# Redesigning a nanobody against a Bradyrhizobium glutaredoxin family protein

Target, a glutaredoxin family protein from Bradyrhizobium: MYASTSSMFRTRPHVGDIVVYGSRWCGITMMVRRHLDRAGVPYHFVDWEAYPEARSQLEWLAGGRIASPTVTIGGQVLVQPSLRELDWALTRAGYR

Starting nanobody (numbered sequentially, not by an antibody scheme): EVQLVESGGGLVQAGGSLRLSCVASGITLSLLLNAWYRQPPGNERDWVATIVLSVTFYADSVKGRFTVSRDNAKNTLYLQMNSLEPEDTATYYCWDNGRRIWGQGTLVTVSS

Every structure and change in binding described here comes from computer prediction, not from lab measurement.

## 1. Leu33Asn

The starting nanobody is the first template, meaning the best design so far. Its Leu33, in CDR1, rests against the target's Gly16. With the swap, predicted binding is essentially unchanged, and the template stays.

Asn33 hydrogen-bonds to the Gly16 backbone, but the pose shifts and the binder's Tyr37 loses its hydrogen bond to the target's His14. The two effects may cancel.

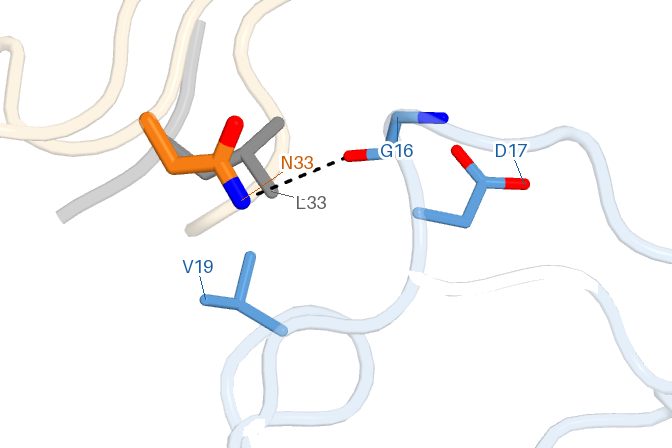
Leu33Asn near Gly16, Asp17 and Val19, with the old side chain in gray, the new one in orange and target residues in blue. Only one of the repeated predictions is pictured each time, with dashes for its possible hydrogen bonds; a bond that most other predictions lack is treated as absent in the text.

## 2. Asn97Arg/Arg100Thr

In the binder's CDR3, Asn97 grazes the target's Asp17, Gly74 and Gly75, while Arg100 brushes Gly74 and Ala93. This candidate is expected to be a weaker binder and is set aside.

No reliable placement emerges, so contacts cannot tell us whether adding one arginine or removing the other is responsible.

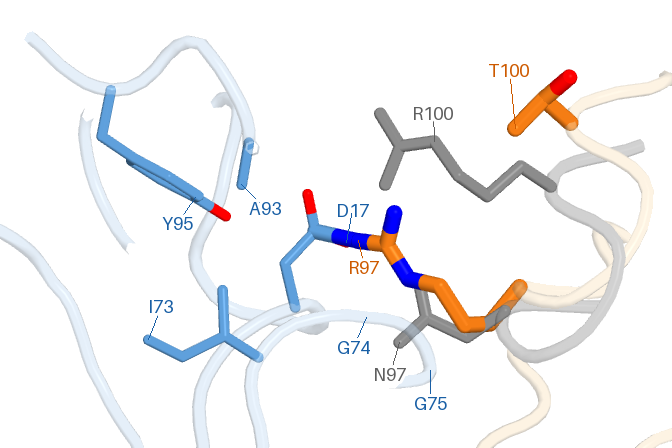
Asn97Arg/Arg100Thr beside the target's Asp17, Gly74, Gly75 and Ala93.

## 3. Leu53Ile/Ser54Asn

In CDR2, Leu53 lies against the target's Tyr21, Ala54 and Gln57, and Ser54 hydrogen-bonds to Gln57. The modelled interface improves, and both swaps enter the template.

Ile53 keeps Ala54 and Gln57 but leaves Tyr21, while Asn54 only skims the target's Tyr51 and Glu53. These lighter contacts do not explain the gain, and neither swap can be credited alone.

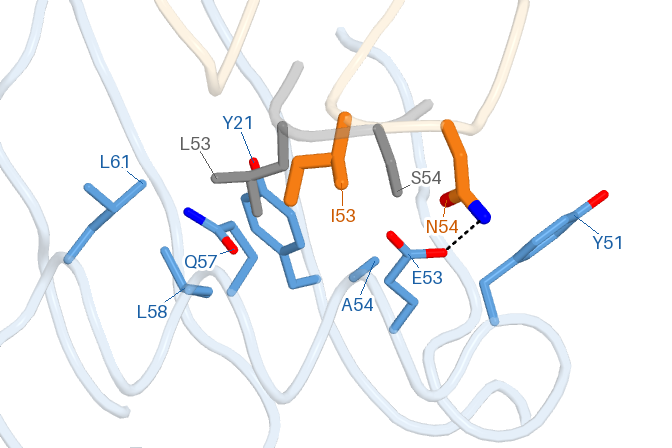
Leu53Ile/Ser54Asn among the target's Tyr21, Tyr51, Glu53, Ala54 and Gln57.

## 4. Val52Thr/Ile53Phe

The template's Val52 touches Val19, Tyr21 and Val46 on the target's strands, and Ile53 meets Ala54 and Gln57 on a target helix. The result is a predicted gain, making this the new template.

Thr52, shaped like valine but bearing a hydroxyl, hydrogen-bonds to Tyr21. Phe53 spans Tyr21, Ala54, Gln57, Leu58 and Leu61. The pose shifts, bringing the binder's Leu33 and Trp95 against Asp17 and its Val55 against Val46. A hydrogen bond beside a well-filled hydrophobic patch plausibly accounts for the gain, though each swap's share is unknown.

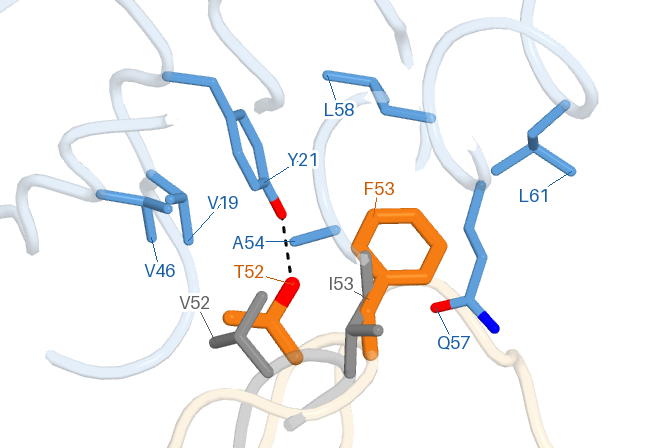
Val52Thr/Ile53Phe with the target's Val19, Tyr21, Ala54, Gln57, Leu58 and Leu61.

## 5. Leu33Arg/Arg100Asp

Leu33 now covers the target's Gly16 and Asp17, and Arg100 hydrogen-bonds to the backbone of its Ala93. The modelled interface deteriorates, so the template holds.

Arg33 bonds to the backbones of Gly16, Asp17 and Gly74, while Asp100 bonds to the target's Ser6. But the nanobody moves: its Tyr37 trades the Gly16 backbone for Asp17, Thr50 leaves the target's His44, and Trp95 moves from Asp17 to Gly74. The new bonds apparently fail to repay that rearrangement.

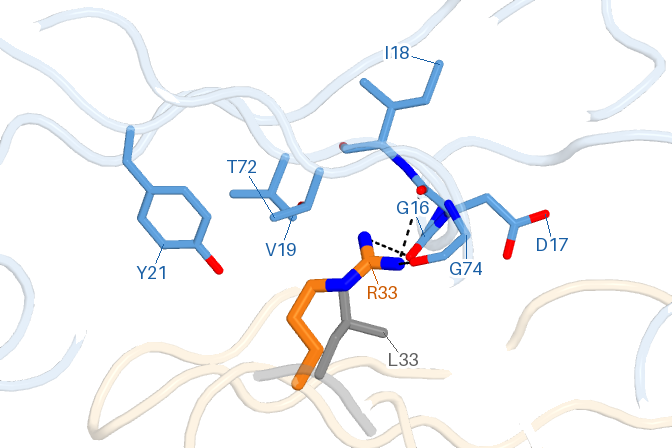
Leu33Arg near the target's Gly16, Asp17, Val19 and Gly74.

## 6. Phe53Ala/Asn54Phe

These swaps move the aromatic ring one place along CDR2. Phe53 fills the space between the target's Tyr21 and the helix carrying Leu58, while Asn54 makes only glancing contact near Glu53. A large predicted loss follows, and the pair is dropped.

Ala53 scarcely reaches Gln57, and Phe54 lies on the target's Glu53, Ala54 and Gln57. The binder's Thr52 loses its bond to Tyr21, and Trp95 leaves Asp17. A ring on this more polar surface probably cannot replace one among the leucines.

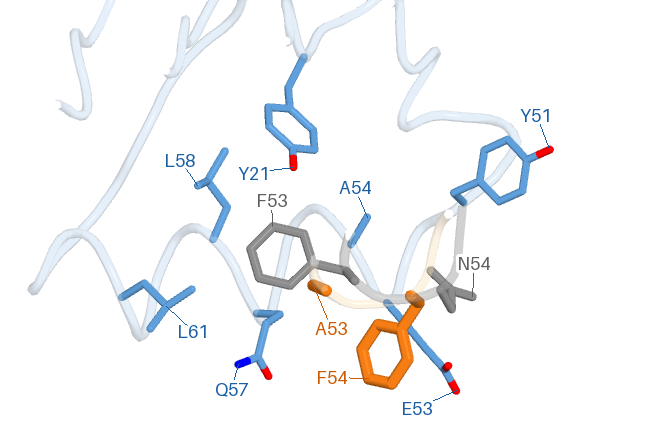
Phe53Ala/Asn54Phe facing the target's Tyr21, Glu53, Ala54, Gln57 and Leu58.

## 7. Thr52Ile/Phe53Leu

In the template, Thr52 hydrogen-bonds to the target's Tyr21, and Phe53 leans on the same tyrosine and the adjoining helix. This candidate is expected to be a much weaker binder and goes no further.

Its position on the target is uncertain. Isoleucine has no hydroxyl and leucine offers less surface than phenylalanine, so either could undermine the fit.

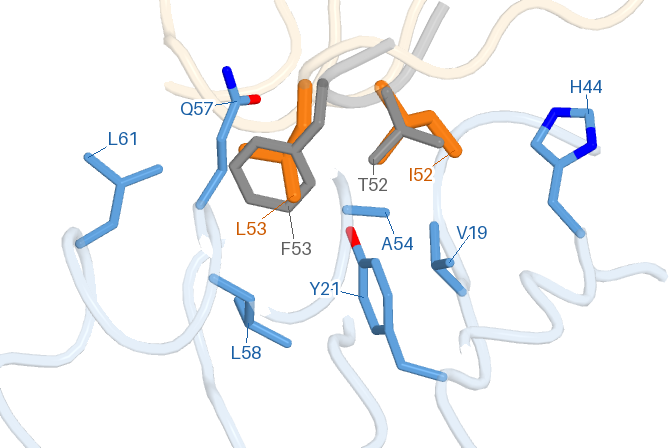
Thr52Ile/Phe53Leu around the target's Tyr21, Gln57, Leu58 and Leu61.

## 8. Leu32Phe/Asn54Ser

CDR1's Leu32 nestles against the target's Leu61, Thr72 and Gly75, while Asn54 skims the helix around Glu53. The modelled interface deteriorates sharply, leaving the template in place.

Phe32 keeps Leu61 and Thr72 but exchanges Gly75 for Val77, and Ser54 hydrogen-bonds to Glu53. The binder's Trp95 comes off Asp17. The larger ring may seat the nanobody less well, although the serine could also contribute.

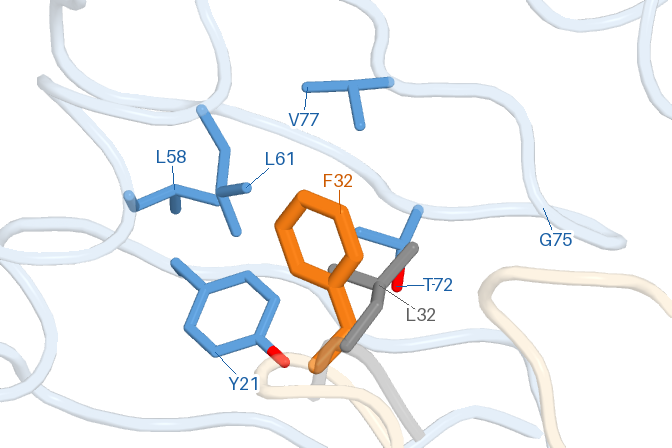
Leu32Phe beside the target's Leu61, Thr72, Gly75 and Val77.

## 9. Phe57Leu

The binder's Phe57, in CDR2, lies across His44 and Val46 on a target strand. Changing it alone brings a large predicted loss, so phenylalanine stays.

The candidate finds no dependable docking position. Hydrophobicity by itself seems insufficient here, and the strand probably suits the broad, flat face of phenylalanine.

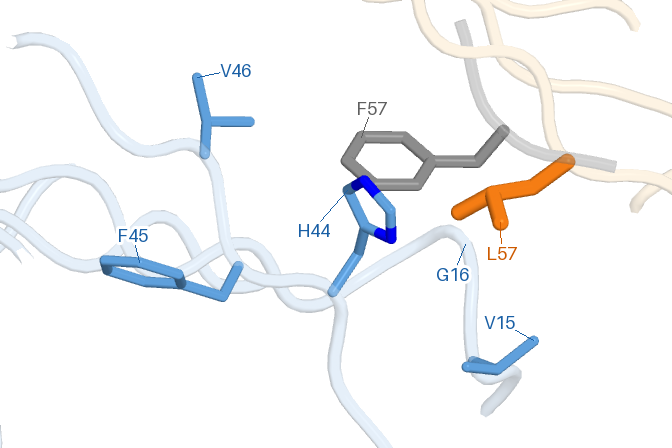
Phe57Leu over the target's His44, Phe45 and Val46.

## 10. Asn54His/Arg100Ile

Asn54 sits loosely by the target's Glu53, and Arg100 bonds to its Ala93 backbone. With these swaps the nanobody is expected to be a far weaker binder, and neither is kept.

His54 rests on Glu53, while Ile100 touches Gly74 and Gly75 but has no side-chain donor for Ala93. The pose shifts, and although CDR1 picks up the target's Val19 and Tyr21, Leu33 and Tyr37 both lose Gly16 and Thr50 leaves His44. Disturbing those contacts likely outweighs the new packing.

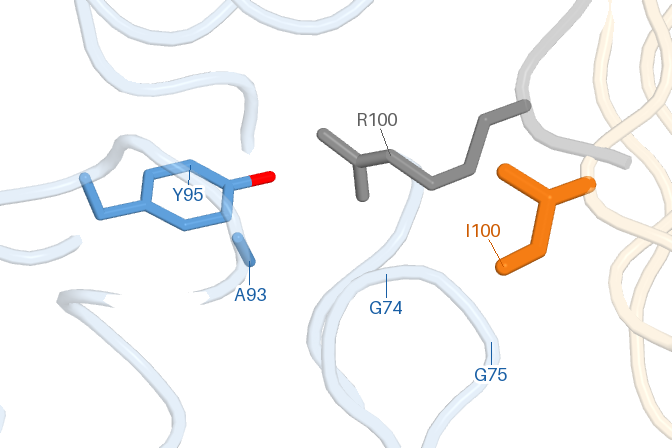
Arg100Ile near the target's Gly74, Gly75 and Ala93.

## 11. Leu32Phe/Trp95Phe

Leu32 contacts the target's Leu61, Thr72 and Gly75, and Trp95, in CDR3, presses against its Asp17. The predicted loss is large, and the template is unchanged.

Phe32 settles on Leu58, Leu61 and Val77. The smaller Phe95 makes no lasting contact, and the binder's Tyr37 loses its bond to Gly16. Both Phe32 candidates give up the Asp17 contact at position 95, hinting that it matters, though neither isolates the cause.

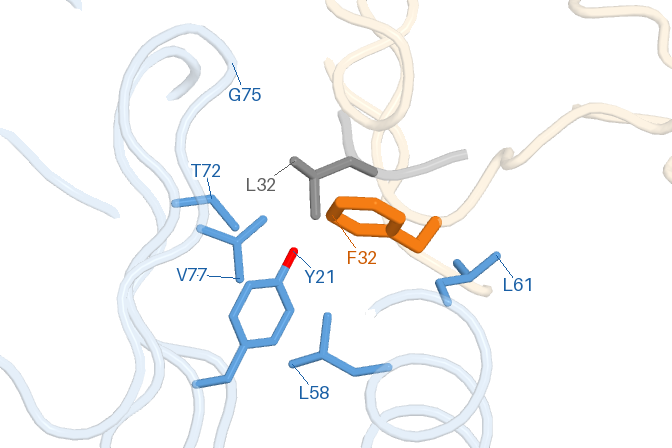
Leu32Phe among the target's Leu58, Leu61, Thr72 and Val77.

## 12. Asn54Tyr/Trp95His

Asn54 lightly meets the target's Tyr51 and the helix around Glu53, while Trp95 lies on its Asp17. The modelled interface deteriorates badly, so both swaps are discarded.

The prediction settles on no clear complex. Tyrosine may crowd the helix, or histidine may be too small to stand in for tryptophan.

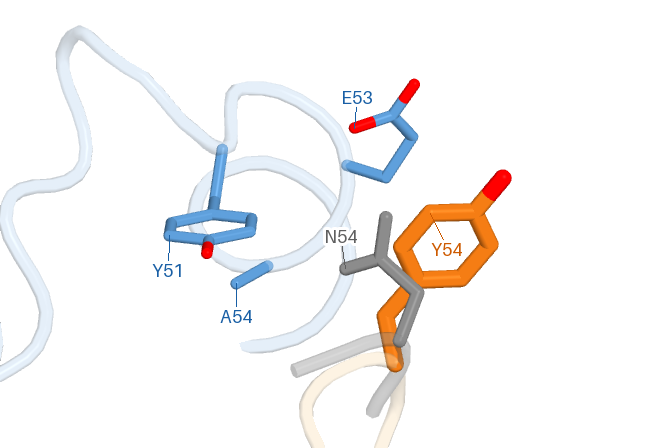
Asn54Tyr next to the target's Tyr51, Glu53 and Ala54.

## 13. Phe57Tyr/Arg100Tyr

Phe57 covers the target's His44 and Val46, and Arg100 reaches its Ala93 backbone. This pair yields a large predicted loss and is not adopted.

The binding geometry is too uncertain to interpret. Tyr57 keeps the ring, so either its hydroxyl is unwelcome, replacing the arginine is costly, or both.

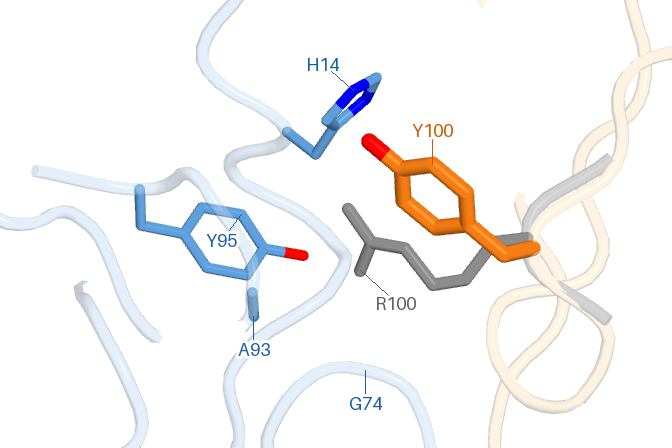
Arg100Tyr, overlaid on the template's pose, near the target's His14, Gly74 and Ala93.

## 14. Phe53Met

The binder's Phe53 contacts the target's Tyr21, Ala54, Gln57, Leu58 and Leu61. The methionine version is expected to be a weaker binder, so the ring remains.

Met53 keeps all of these except Leu61. Elsewhere, the binder's Thr52 gains the target's Val19 and Leu32 loses Thr72. This lone swap shows that phenylalanine itself contributes, probably because a rigid ring fills the patch better than a slim, flexible chain.

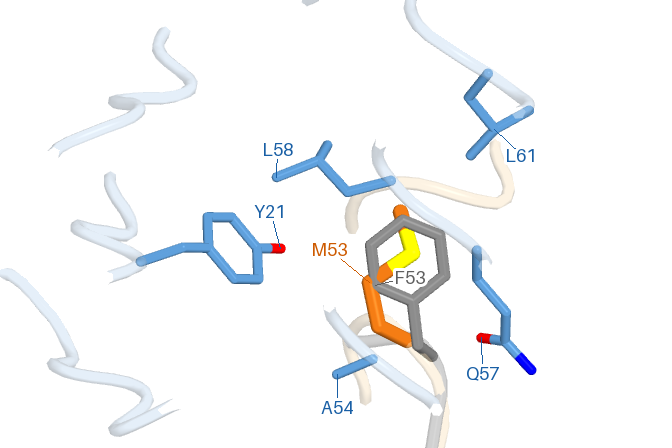
Phe53Met against the target's Tyr21, Ala54, Gln57, Leu58 and Leu61.

## 15. Val55Leu/Trp95His

Val55, in CDR2, tucks against the target's Val46 and Tyr51, and Trp95 touches its Asp17. The modelled interface deteriorates markedly, and the template stands.

No trustworthy pose is found. That is true of both His95 candidates, which casts suspicion on losing tryptophan, but the longer Leu55 might also fit poorly.

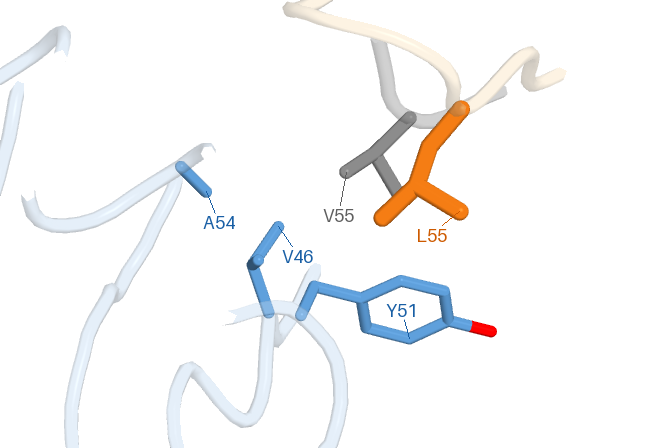
Val55Leu beside the target's Val46, Tyr51 and Ala54.

## 16. Leu33Thr/Asn97His

Leu33 rests on the target's Gly16 and Asp17, while Asn97 just reaches Asp17, Gly74 and Gly75. The outcome is a large predicted loss, and the swaps are left behind.

His97 engages extensively, bonding to the backbones of Asp17, Gly74 and Gly75 and touching Thr72 and Ile73. Yet Thr33 only grazes the target, the pose shifts, Leu32 leaves Thr72 and Tyr37 loses Gly16. A richly connected residue seemingly cannot make up for looser contacts around it.

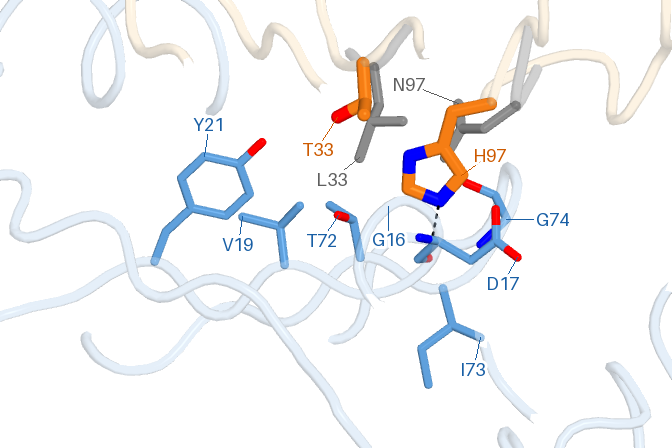
Leu33Thr/Asn97His among the target's Gly16, Asp17, Thr72, Ile73 and Gly74.

## 17. Leu31Pro

Leu31, in CDR1, touched the target's Leu61 in the starting design but has no persistent contact in the template. The candidate is expected to be a stronger binder and becomes the template.

Pro31 also stays clear of the target, but the binder's Arg100 gains a salt bridge with the target's Asp17. The effect appears indirect. Proline restricts the backbone and may steady CDR1 in a favorable shape, though the contacts do not show how.

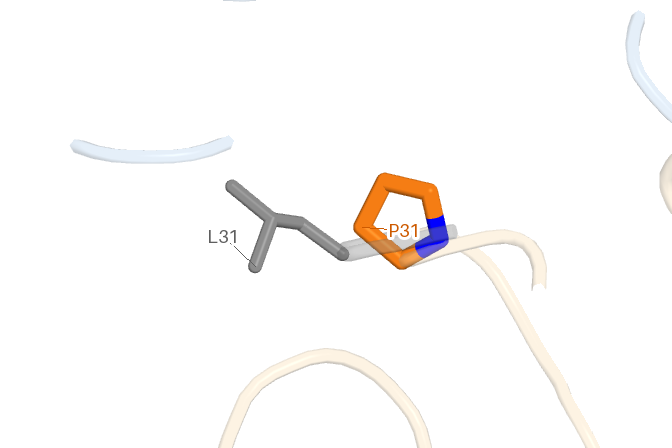
Leu31Pro, with no target residue close enough to be drawn.

## What this target wants from a binder

The best design carries Leu31Pro/Val52Thr/Leu53Phe/Ser54Asn. It has a confidently modelled interface and is expected to be a much stronger binder than the starting nanobody.

Final sequence: EVQLVESGGGLVQAGGSLRLSCVASGITLSPLLNAWYRQPPGNERDWVATITFNVTFYADSVKGRFTVSRDNAKNTLYLQMNSLEPEDTATYYCWDNGRRIWGQGTLVTVSS

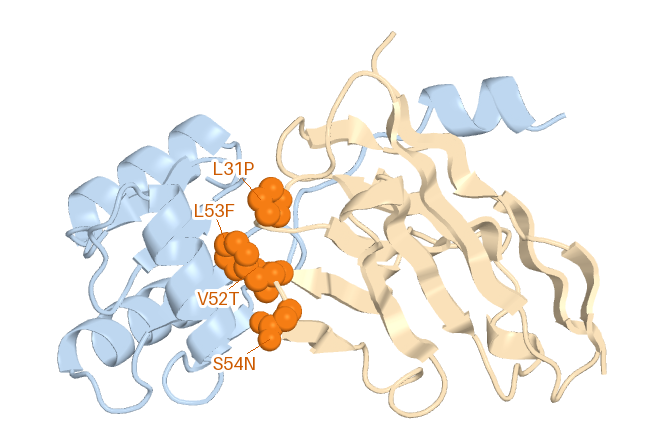
The final complex, with the target in pale blue, the binder in pale orange and side chains that differ from the start as orange spheres.

The predictions favor a closely fitted CDR2. Phenylalanine at 53 fills the patch around the target's Tyr21 and Leu58, and phenylalanine at 57 covers His44, Phe45 and Val46. Lone swaps to nonaromatic residues bring predicted losses at both. Alongside them, Thr52 offers a hydroxyl to Tyr21 and compact Val55 meets Val46 and Tyr51, although neither is tested alone.

In CDR1, the predictions favor proline at 31, with Leu32 against the target's Leu61 and Leu33 against Gly16 and Asp17. In CDR3 they favor keeping Trp95, Asn97 and the positively charged Arg100, which links Asp17 and the Ala93 backbone, though these are only changed in pairs. The untested Tyr37, Trp47, Thr50 and Trp102 complete the interface at the target's Phe9, His14 to Gly16, and His44.

The modelled results argue against shrinking the key aromatic residues and, less directly, against rings at binder positions 32 and 54. They also caution against adding hydrogen bonds or packing at the cost of established contacts with Gly16, Asp17 and His44.